The target is a phage major tail tube protein: MALPHKLKNMNLFFNGDNWQGKAEEITLPKLTRKLEAYRAGGMNGAAHVDLGLEDDALGMEMTLGGMEAQLYKQWGIAEIDGVPLRFAGAYQRDDTGETIACEVVVRGRLSEIDPGSAKQGDNTQVKCSFKPTYYRLVWNGADLIEIDVINMVEKVDGKDRLAEQRAAIGL

The starting design is a 70-residue minibinder: SNEPIILFNMASFILAAGGPGFEPLKPLYEELADAVKELKADDSEETRERARRLLKEFRKKTNEVLAAQQ

This is the structural model for those sequences.
């Protein structure tokens, strides 16, 4: 039986800067569908219609072990495509040593910076919430998923699932 | 089909991201949201065409704002 690939090492690039060792924990973006229930009269149960992503999808959270001026410099930036952030993870099967390079590339903006309590002698934990408008999942160099909210693109395994919808409205 | 609603849901993420860069988009977004609400209530050629037109205008305005930020 094949063992799962487990995260063995990770790195975080914030606005192009290597933040190796600065992120204690990263909560990767969720992919959450907006499903609306549709129910015909007299039926037992509901069918669901997929309307795309939920409003809270793609959110990303980070816990940093210290205060970073470069984090605060990105608060309230005006650019609508935001700040690039890249997670790079090495996942490895313990039984074979096979390693997969997984990257999550996002662009967006900080929605919250919570430095917590300031207490002399305590460990510092700064919790950050990041709201992306661009998401790309790369698995061993292959783009598995690309979501570009600004350009209305949703690609899964190379296939753009919104191409027909855009064409229908002249985009 | 549901293409105006699906594409509108993607536009809502732009506004959810917030910030001063989105202010030029707000009037169009609100008009688009109204059009999508009407389409959900009464799916006709008129309501579909209004939603499609506003999606095009929203995409065009978004591209203009992005270009101005470069």
């Amino acid at each position: 039986m094949a063992l799962p690939h487990k995260l063995k090492n990770m790195n975080l690039f914030f606005n192009g800067d290597n933040w190796q060792g600065k992120a204690e924990e990263i909560t990767l973006p969720k992919l959450t569908r907006k499903l609306e229930a549709y129910r015909a009269g007299g039926m037992n149960g509901a069918a669901h219609v997929d309307l795309g992503l939920e409003d809270d999808a793609l959110g990303m959270e980070m816990t940093l072990g210290g205060m970073e001026a470069q984090l605060y410099k990105q608060w309230g930036i005006a650019e609508i495509d935001g700040v690039p952030l890249r997670f790079a993870g090495a996942y490895q099967r313990d039984d074979t040593g096979e390693t997969i390079a997984c990257e999550v590339v996002v662009r967006g903006r900080l929605s919250e910076i919570d430095p917590g309590s300031a207490k002399q002698g305590d460990n510092t934990q700064v919790k950050c919430s990041f709201k992306p408008t661009y998401y790309r999942l790369v698995w061993n160099g292959a783009d598995l998923i690309e979501i570009d909210v600004i350009n209305m693109v949703e690609k899964v395994d190379g296939k753009d699932r919104l191409a027909e919808q855009r064409a229908a409205i002249g985009l | 089909s549901n293409e105006p609603i699906i594409l509108f849901n993607m536009a809502s993420f732009i506004l959810a991201a917030g910030g001063p860069g989105f202010e030029p988009l707000k009037p169009l977004y609100e008009e688009l949201a109204d059009a999508v609400k009407e389409l959900k209530a009464d799916d006709s050629e008129e309501t579909r065409e209004r939603a499609r037109r506003l999606l095009k205008e929203f995409r065009k305005k978004t591209n203009e704002v992005l270009a101005a930020q470069q």

On the target, the site includes a largely nonpolar patch from Val149 to Leu171, a stretch from Leu51 to Leu58 that mixes nonpolar and acidic residues, and a loop around Ile80. The binder meets it mainly with its first and third helices. Every structure and binding effect described here is computed, not measured. Each variant is compared with the baseline, the best design so far.

## Variant 1

Binder Arg59, in the third helix, touches target Asn151 and Leu171 and lies near the similarly charged Arg166. Does Arg59→Glu make the binder stick better?

No, predicted binding is worse. The variant cannot be placed reliably on the target, so the cause is unclear, but relieving the apparent charge repulsion does not seem to be enough.

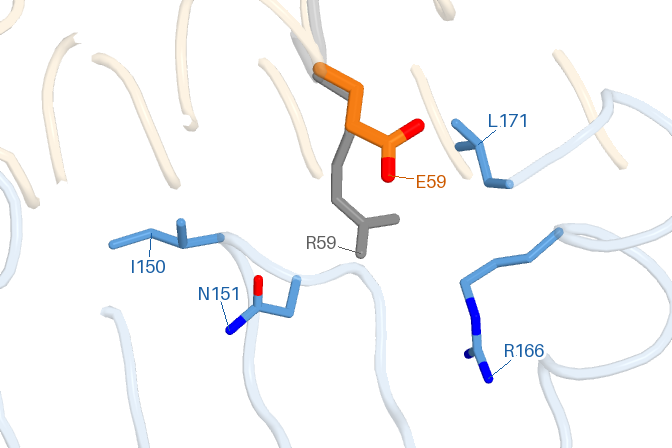
Arg59→Glu is overlaid on the baseline pose near target Asn151, Arg166 and Leu171, with the old side chain gray, the new one orange and target residues blue. Throughout, dashed lines are the polar contacts of just the one model drawn; the text goes by what most predictions agree on, which may be fewer bonds.

## Variant 2

Binder Leu7, in the first helix, rests against target Met152, Gln165, Arg166 and Ile169. Does Leu7→Pro disrupt association?

Yes, association is predicted to suffer, and no dependable pose emerges. Proline lacks a backbone amide hydrogen and may distort the helix.

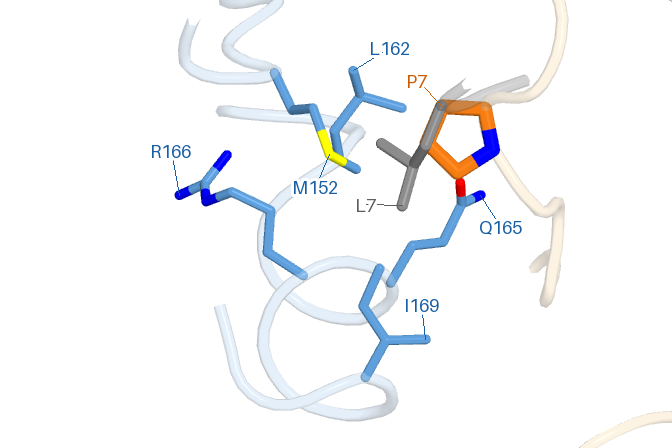
Leu7→Pro is shown with target Met152, Gln165, Arg166 and Ile169.

## Variant 3

Leu7→Ala shortens the same side chain, while Lys40→Tyr replaces a second-helix residue that grazes target Glu36. What would you expect the pair to do to binding?

Probably weaken it, the prediction says, leaving the pose uncertain. Lost nonpolar contact at binder position 7 is a plausible cause, though tyrosine may contribute.

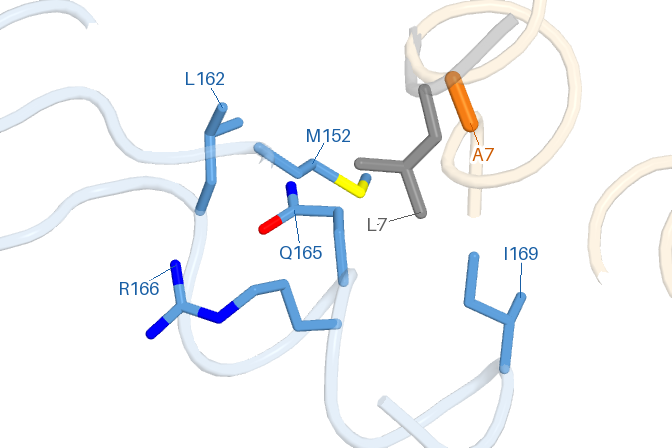
Leu7→Ala is shown with target Met152, Gln165, Arg166 and Ile169.

## Variant 4

Leu7→Phe enlarges the side chain facing target Met152, Gln165, Arg166 and Ile169. Does it make the binder stick better?

Yes, predicted binding improves greatly, and this becomes the baseline. The ring keeps leucine's partners and also reaches target Leu162 and Leu171, so it probably fills the nonpolar patch more completely.

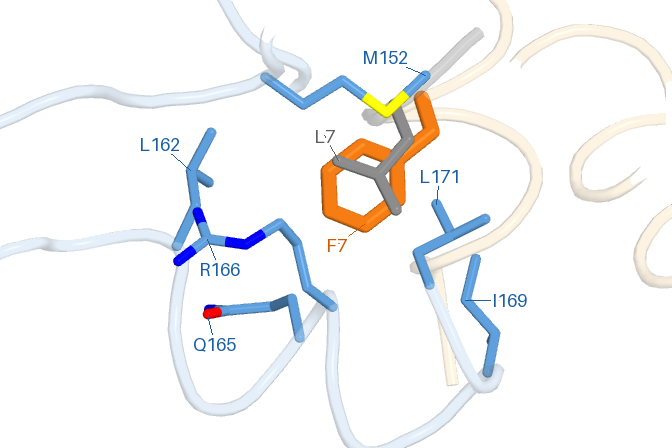
Leu7→Phe appears among target Met152, Leu162, Ile169 and Leu171.

## Variant 5

Binder Arg52, in the third helix, leans on target Ile169. Does Arg52→Trp disrupt association?

Yes, modelled association is severely disrupted. No reliable pose shows why, but a rigid indole may not fit where flexible arginine does.

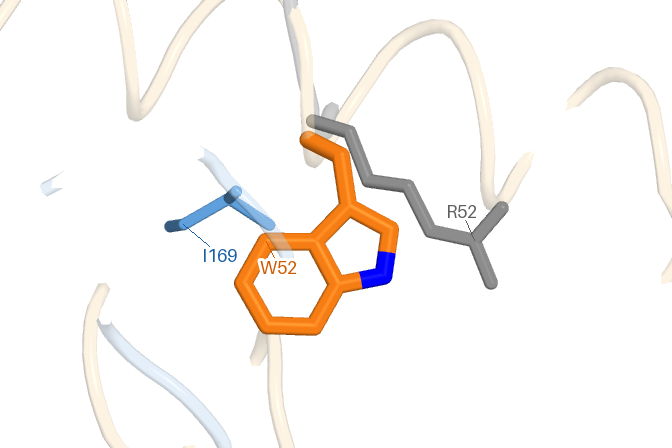
Arg52→Trp appears beside target Ile169.

## Variant 6

Binder Phe13, in the first helix, contacts the target's Leu53 to Leu58 loop, Lys131, Thr133 and Val149. Binder Arg59 hydrogen-bonds to the backbone of target Leu171. What should Phe13→Trp with Arg59→Asn do to binding?

It is predicted to weaken sharply. Tryptophan keeps the old partners and adds a hydrogen bond to the backbone of target Pro132. Asparagine touches target Met152 and Leu171 but lacks arginine's hydrogen bond, and binder Phe7, Asn9 and Ile14 each lose a contact. The missing bond or a shift forced by the larger ring could be responsible.

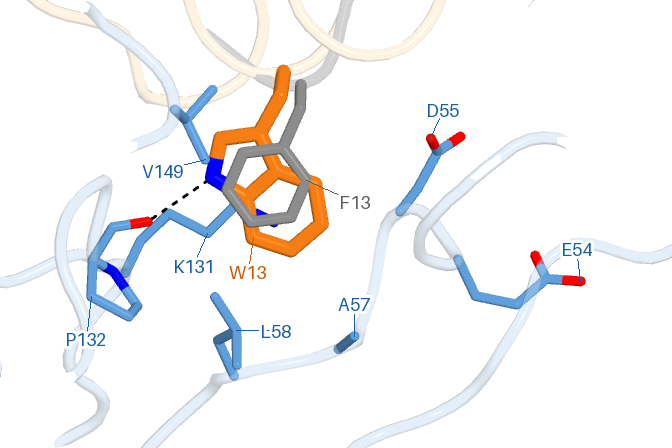
Phe13→Trp is shown with target Asp55, Leu58, Pro132 and Val149.

## Variant 7

Binder Lys56, in the third helix, lies against target Gly170 and Leu171. Does Lys56→Ile help the binder stick?

No, computed binding is worse. Isoleucine only brushes target Ile169 and Leu171, suggesting that a short, branched side chain lacks the reach needed here.

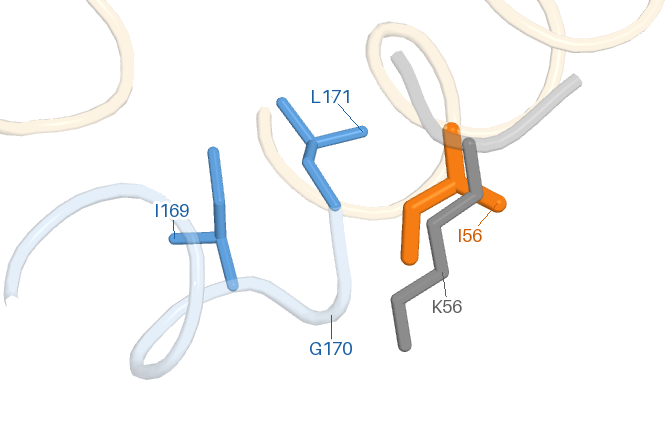
Lys56→Ile appears beside target Ile169, Gly170 and Leu171.

## Variant 8

Binder Phe7 occupies the patch around target Met152, and binder Phe13 covers the loop around target Asp55. Does Phe7→Leu with Phe13→Arg disrupt association?

Yes, predicted association weakens. Leucine gives up target Leu162 and Leu171. Arginine hydrogen-bonds to the backbone of target Glu54, Asp55 and Ala57, but retains only Val149 as a packing partner. Returning to leucine could explain the decline alone, so arginine's effect is uncertain.

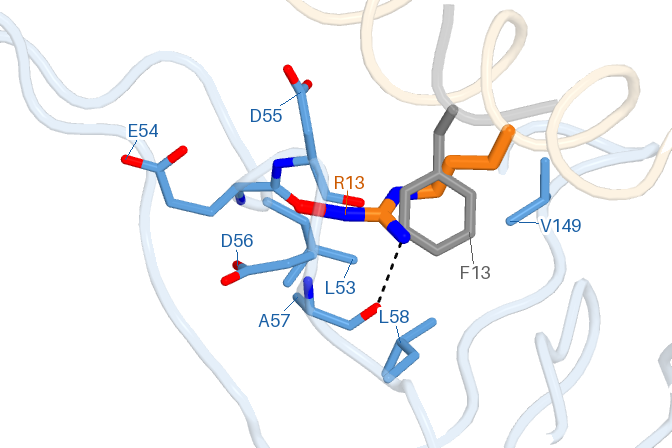
Phe13→Arg is shown with target Glu54, Asp55, Ala57 and Val149.

## Variant 9

Binder Met10, in the first helix, touches target Val149, Met152 and Leu162, while binder Lys56 meets target Gly170 and Leu171. What would you expect from Met10→Phe with Lys56→Arg?

Stronger binding is predicted, and both changes enter the baseline. Each new residue keeps its predecessor's partners, and arginine adds a hydrogen bond to the backbone of target Ile169. That bond, firmer packing by the ring, or both may account for the gain.

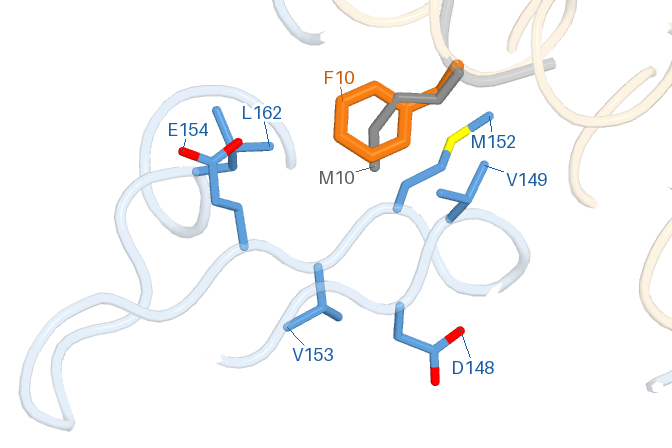
Met10→Phe appears among target Val149, Met152 and Leu162.

## Variant 10

Binder Phe7 reaches across the patch to target Leu162 and Leu171, and binder Lys40 now forms a salt bridge with target Glu36. Does Phe7→Leu with Lys40→Ile make the binder stick better?

No, predicted binding is far worse, with no trustworthy pose. Losing the ring probably matters, and isoleucine also cannot form the salt bridge.

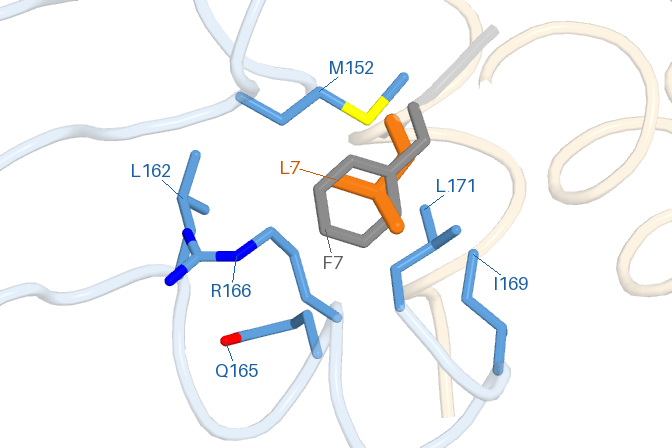
Phe7→Leu is shown with target Met152, Leu162, Ile169 and Leu171.

## Variant 11

Phe7→Leu and Phe13→Lys replace the rings facing target Met152 and the target's Asp55 loop, respectively. Do they disrupt association?

Yes, the computed loss is large. Lysine forms a salt bridge with target Asp55 and hydrogen-bonds to the backbone of target Leu53 and Glu54, but both positions pack less broadly. The polar gains apparently cannot offset the loss of both rings.

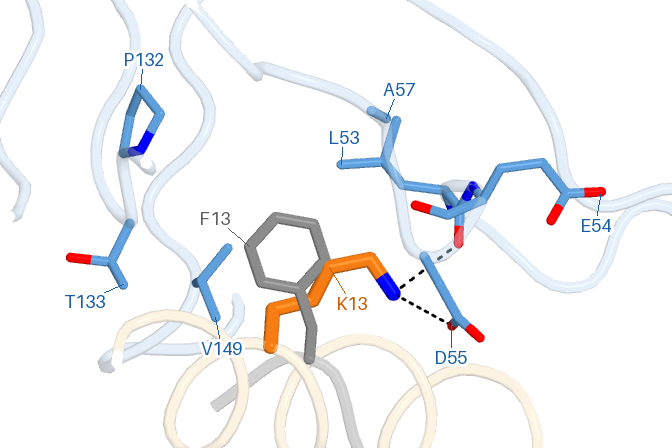
Phe13→Lys appears beside target Leu53, Glu54, Asp55 and Val149.

## Variant 12

In the first helix, binder Asn9 touches target Lys34 and hydrogen-bonds to the backbone of target Leu51. Binder Phe10 rests on target Val149, Met152 and Leu162. What might Asn9→Arg with Phe10→Ala do to binding?

The pair is expected to weaken it. Arginine adds a salt bridge to target Asp55 and a hydrogen bond to the backbone of target Leu53, but sits near the positive Lys34. Alanine scarcely reaches target Val149 and Met152. Lost packing, perhaps with charge repulsion, seems to outweigh the new bonds.

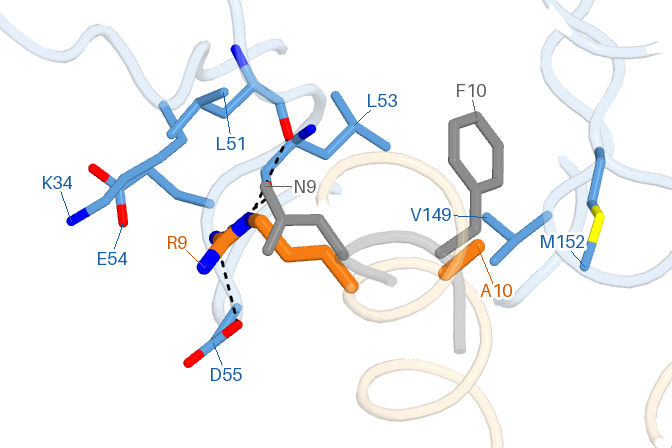
Asn9→Arg and Phe10→Ala are shown with target Lys34, Asp55, Val149 and Met152.

## Variant 13

Binder Ile6, in the first helix, contacts target Leu51, and binder Phe58, in the third, contacts target Met152. Does Ile6→Tyr with Phe58→Val improve the binder's hold?

No, modelled binding is much worse, and the pose is unresolved. Tyrosine might crowd the interface, or valine might leave a gap.

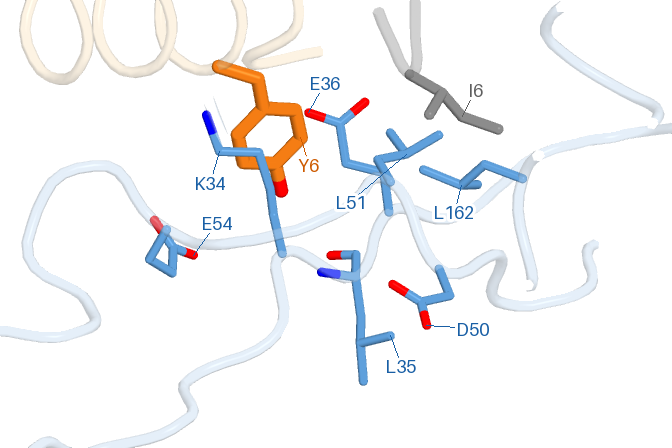
Ile6→Tyr is overlaid on the baseline pose near target Lys34, Leu51 and Leu162.

## Variant 14

Binder Phe13 spans the target's Leu53 to Leu58 loop, Lys131, Thr133 and Val149. Does Phe13→Met disrupt association?

No, predicted association is about the same, and the baseline stays. Methionine reaches fewer residues but retains target Leu53, Asp55, Leu58 and Val149, suggesting that nonpolar packing matters more here than an aromatic ring.

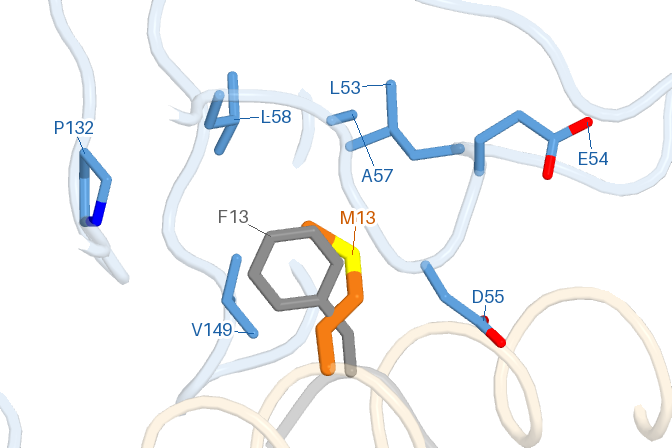
Phe13→Met appears among target Leu53, Asp55, Leu58 and Val149.

## Variant 15

Binder Phe7 sits in the patch around target Met152, and binder Ile14, two turns along, touches target Val149 and Ile150. What would you expect Phe7→Leu with Ile14→Val to do?

Binding is predicted to weaken greatly. Valine keeps both partners, whereas leucine again loses target Leu162 and Leu171. This points toward the missing ring, without excluding a cost from valine.

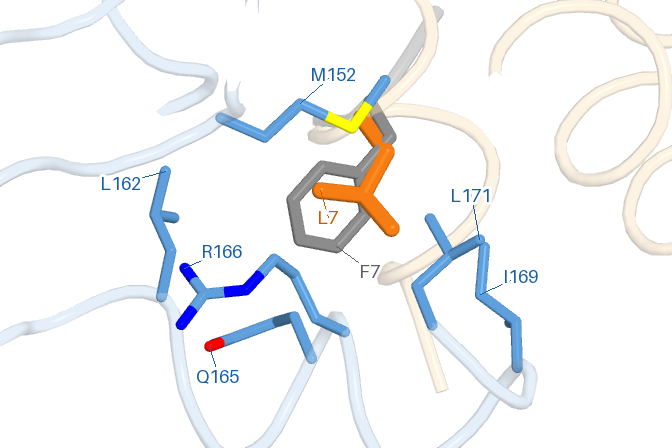
Phe7→Leu appears among target Met152, Leu162, Ile169 and Leu171.

## Variant 16

Binder Asn2, at the start of the first helix, skims target Tyr38, Val49 and Leu51. Binder Leu66, late in the third, touches target Ile80 and Ile150. Does Asn2→Pro with Leu66→Arg make the binder stick better?

Yes, predicted binding improves, and both changes join the baseline. Arginine keeps leucine's contacts while adding a salt bridge to target Asp81 and a hydrogen bond to target Asn151. Its long stem and charged tip seem to suit this mixed surface. Proline makes no lasting target contact, though it could help indirectly.

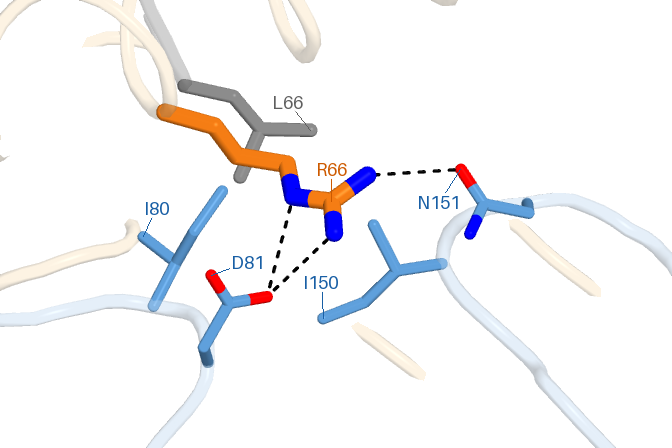
Leu66→Arg is shown with target Ile80, Asp81, Ile150 and Asn151.

## Variant 17

Binder Ala17, ending the first helix, touches target Lys131, and binder Phe22, in the second, meets target Ile80 and Arg109. Does Ala17→Lys with Phe22→Leu disrupt association?

No, computed association is essentially unaffected, and neither change is kept. Lysine hydrogen-bonds to the backbone of target Asp55 instead, while leucine retains only Ile80. The gains and losses may cancel.

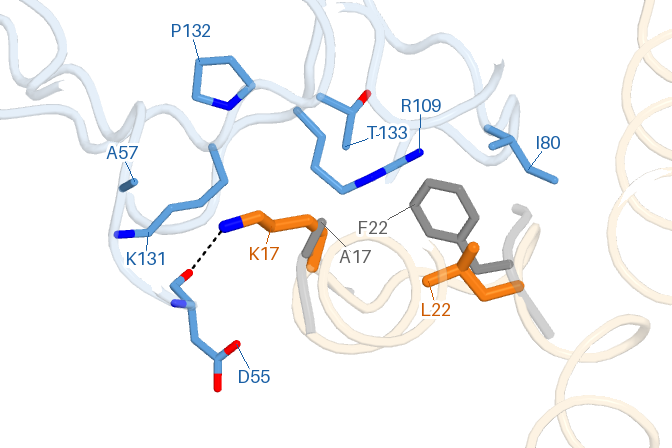
Ala17→Lys and Phe22→Leu appear with target Asp55, Ile80, Arg109 and Lys131.

## Variant 18

Binder Phe10 contacts target Val149, Met152 and Leu162, and binder Ala16, in the same helix, touches target Asp55. What should Phe10→Leu with Ala16→Ile do to binding?

Probably weaken it, according to the prediction. Leucine no longer reaches target Leu162, while isoleucine keeps Asp55. Reduced packing at binder position 10 is a likely cause, although the bulkier isoleucine may also interfere.

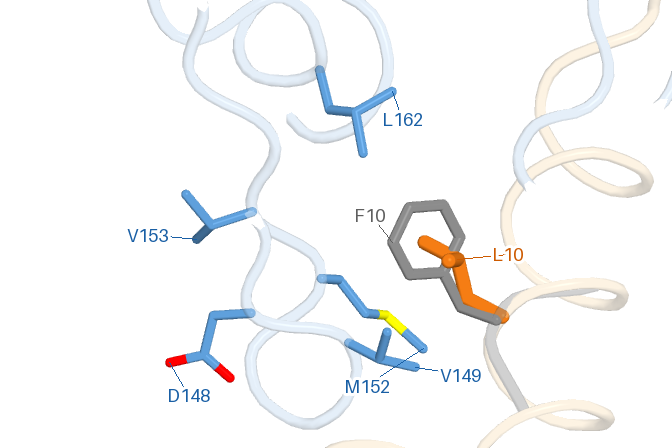
Phe10→Leu is shown with target Val149, Met152 and Leu162.

## The resulting design

The best design is variant 16, which carries Asn2→Pro, Leu7→Phe, Met10→Phe, Lys56→Arg and Leu66→Arg and is predicted to bind far better than the starting design.

Its sequence is: SPEPIIFFNFASFILAAGGPGFEPLKPLYEELADAVKELKADDSEETRERARRLLREFRKKTNEVRAAQQ

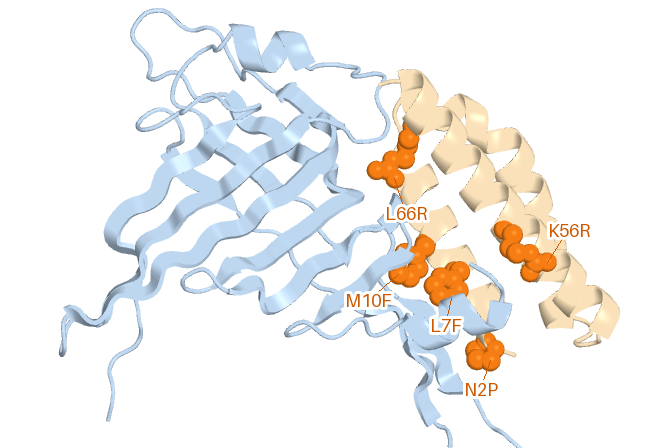
The final complex shows the target in pale blue and the binder in pale orange, with side chains that differ from the start as orange spheres.

## What this target wants

The predictions favor a broad nonpolar face on the binder's first helix. Phenylalanine at position 7 has the clearest support, as a single change that extends packing to target Leu162 and Leu171. Position 10 appears to prefer phenylalanine too, though that evidence comes from paired changes. Position 13 accepts phenylalanine or methionine.

On the third helix, they favor long, positively charged side chains that can both pack and hydrogen-bond. Binder Arg56 and Arg59 engage the target backbone at Ile169 and Leu171, binder Arg52 rests on target Ile169, and binder Arg66 pairs with target Asp81. The individual benefits of Arg56 and Arg66 remain untested.

The predictions argue against proline or smaller side chains at binder position 7, tryptophan at 52, isoleucine at 56 and glutamate at 59. Less certainly, they discourage shrinking position 10 or combining tyrosine at 6 with valine at 58. Above all, they favor preserving the nonpolar face, since variants that give up its packing fare worse even when they gain hydrogen bonds or salt bridges.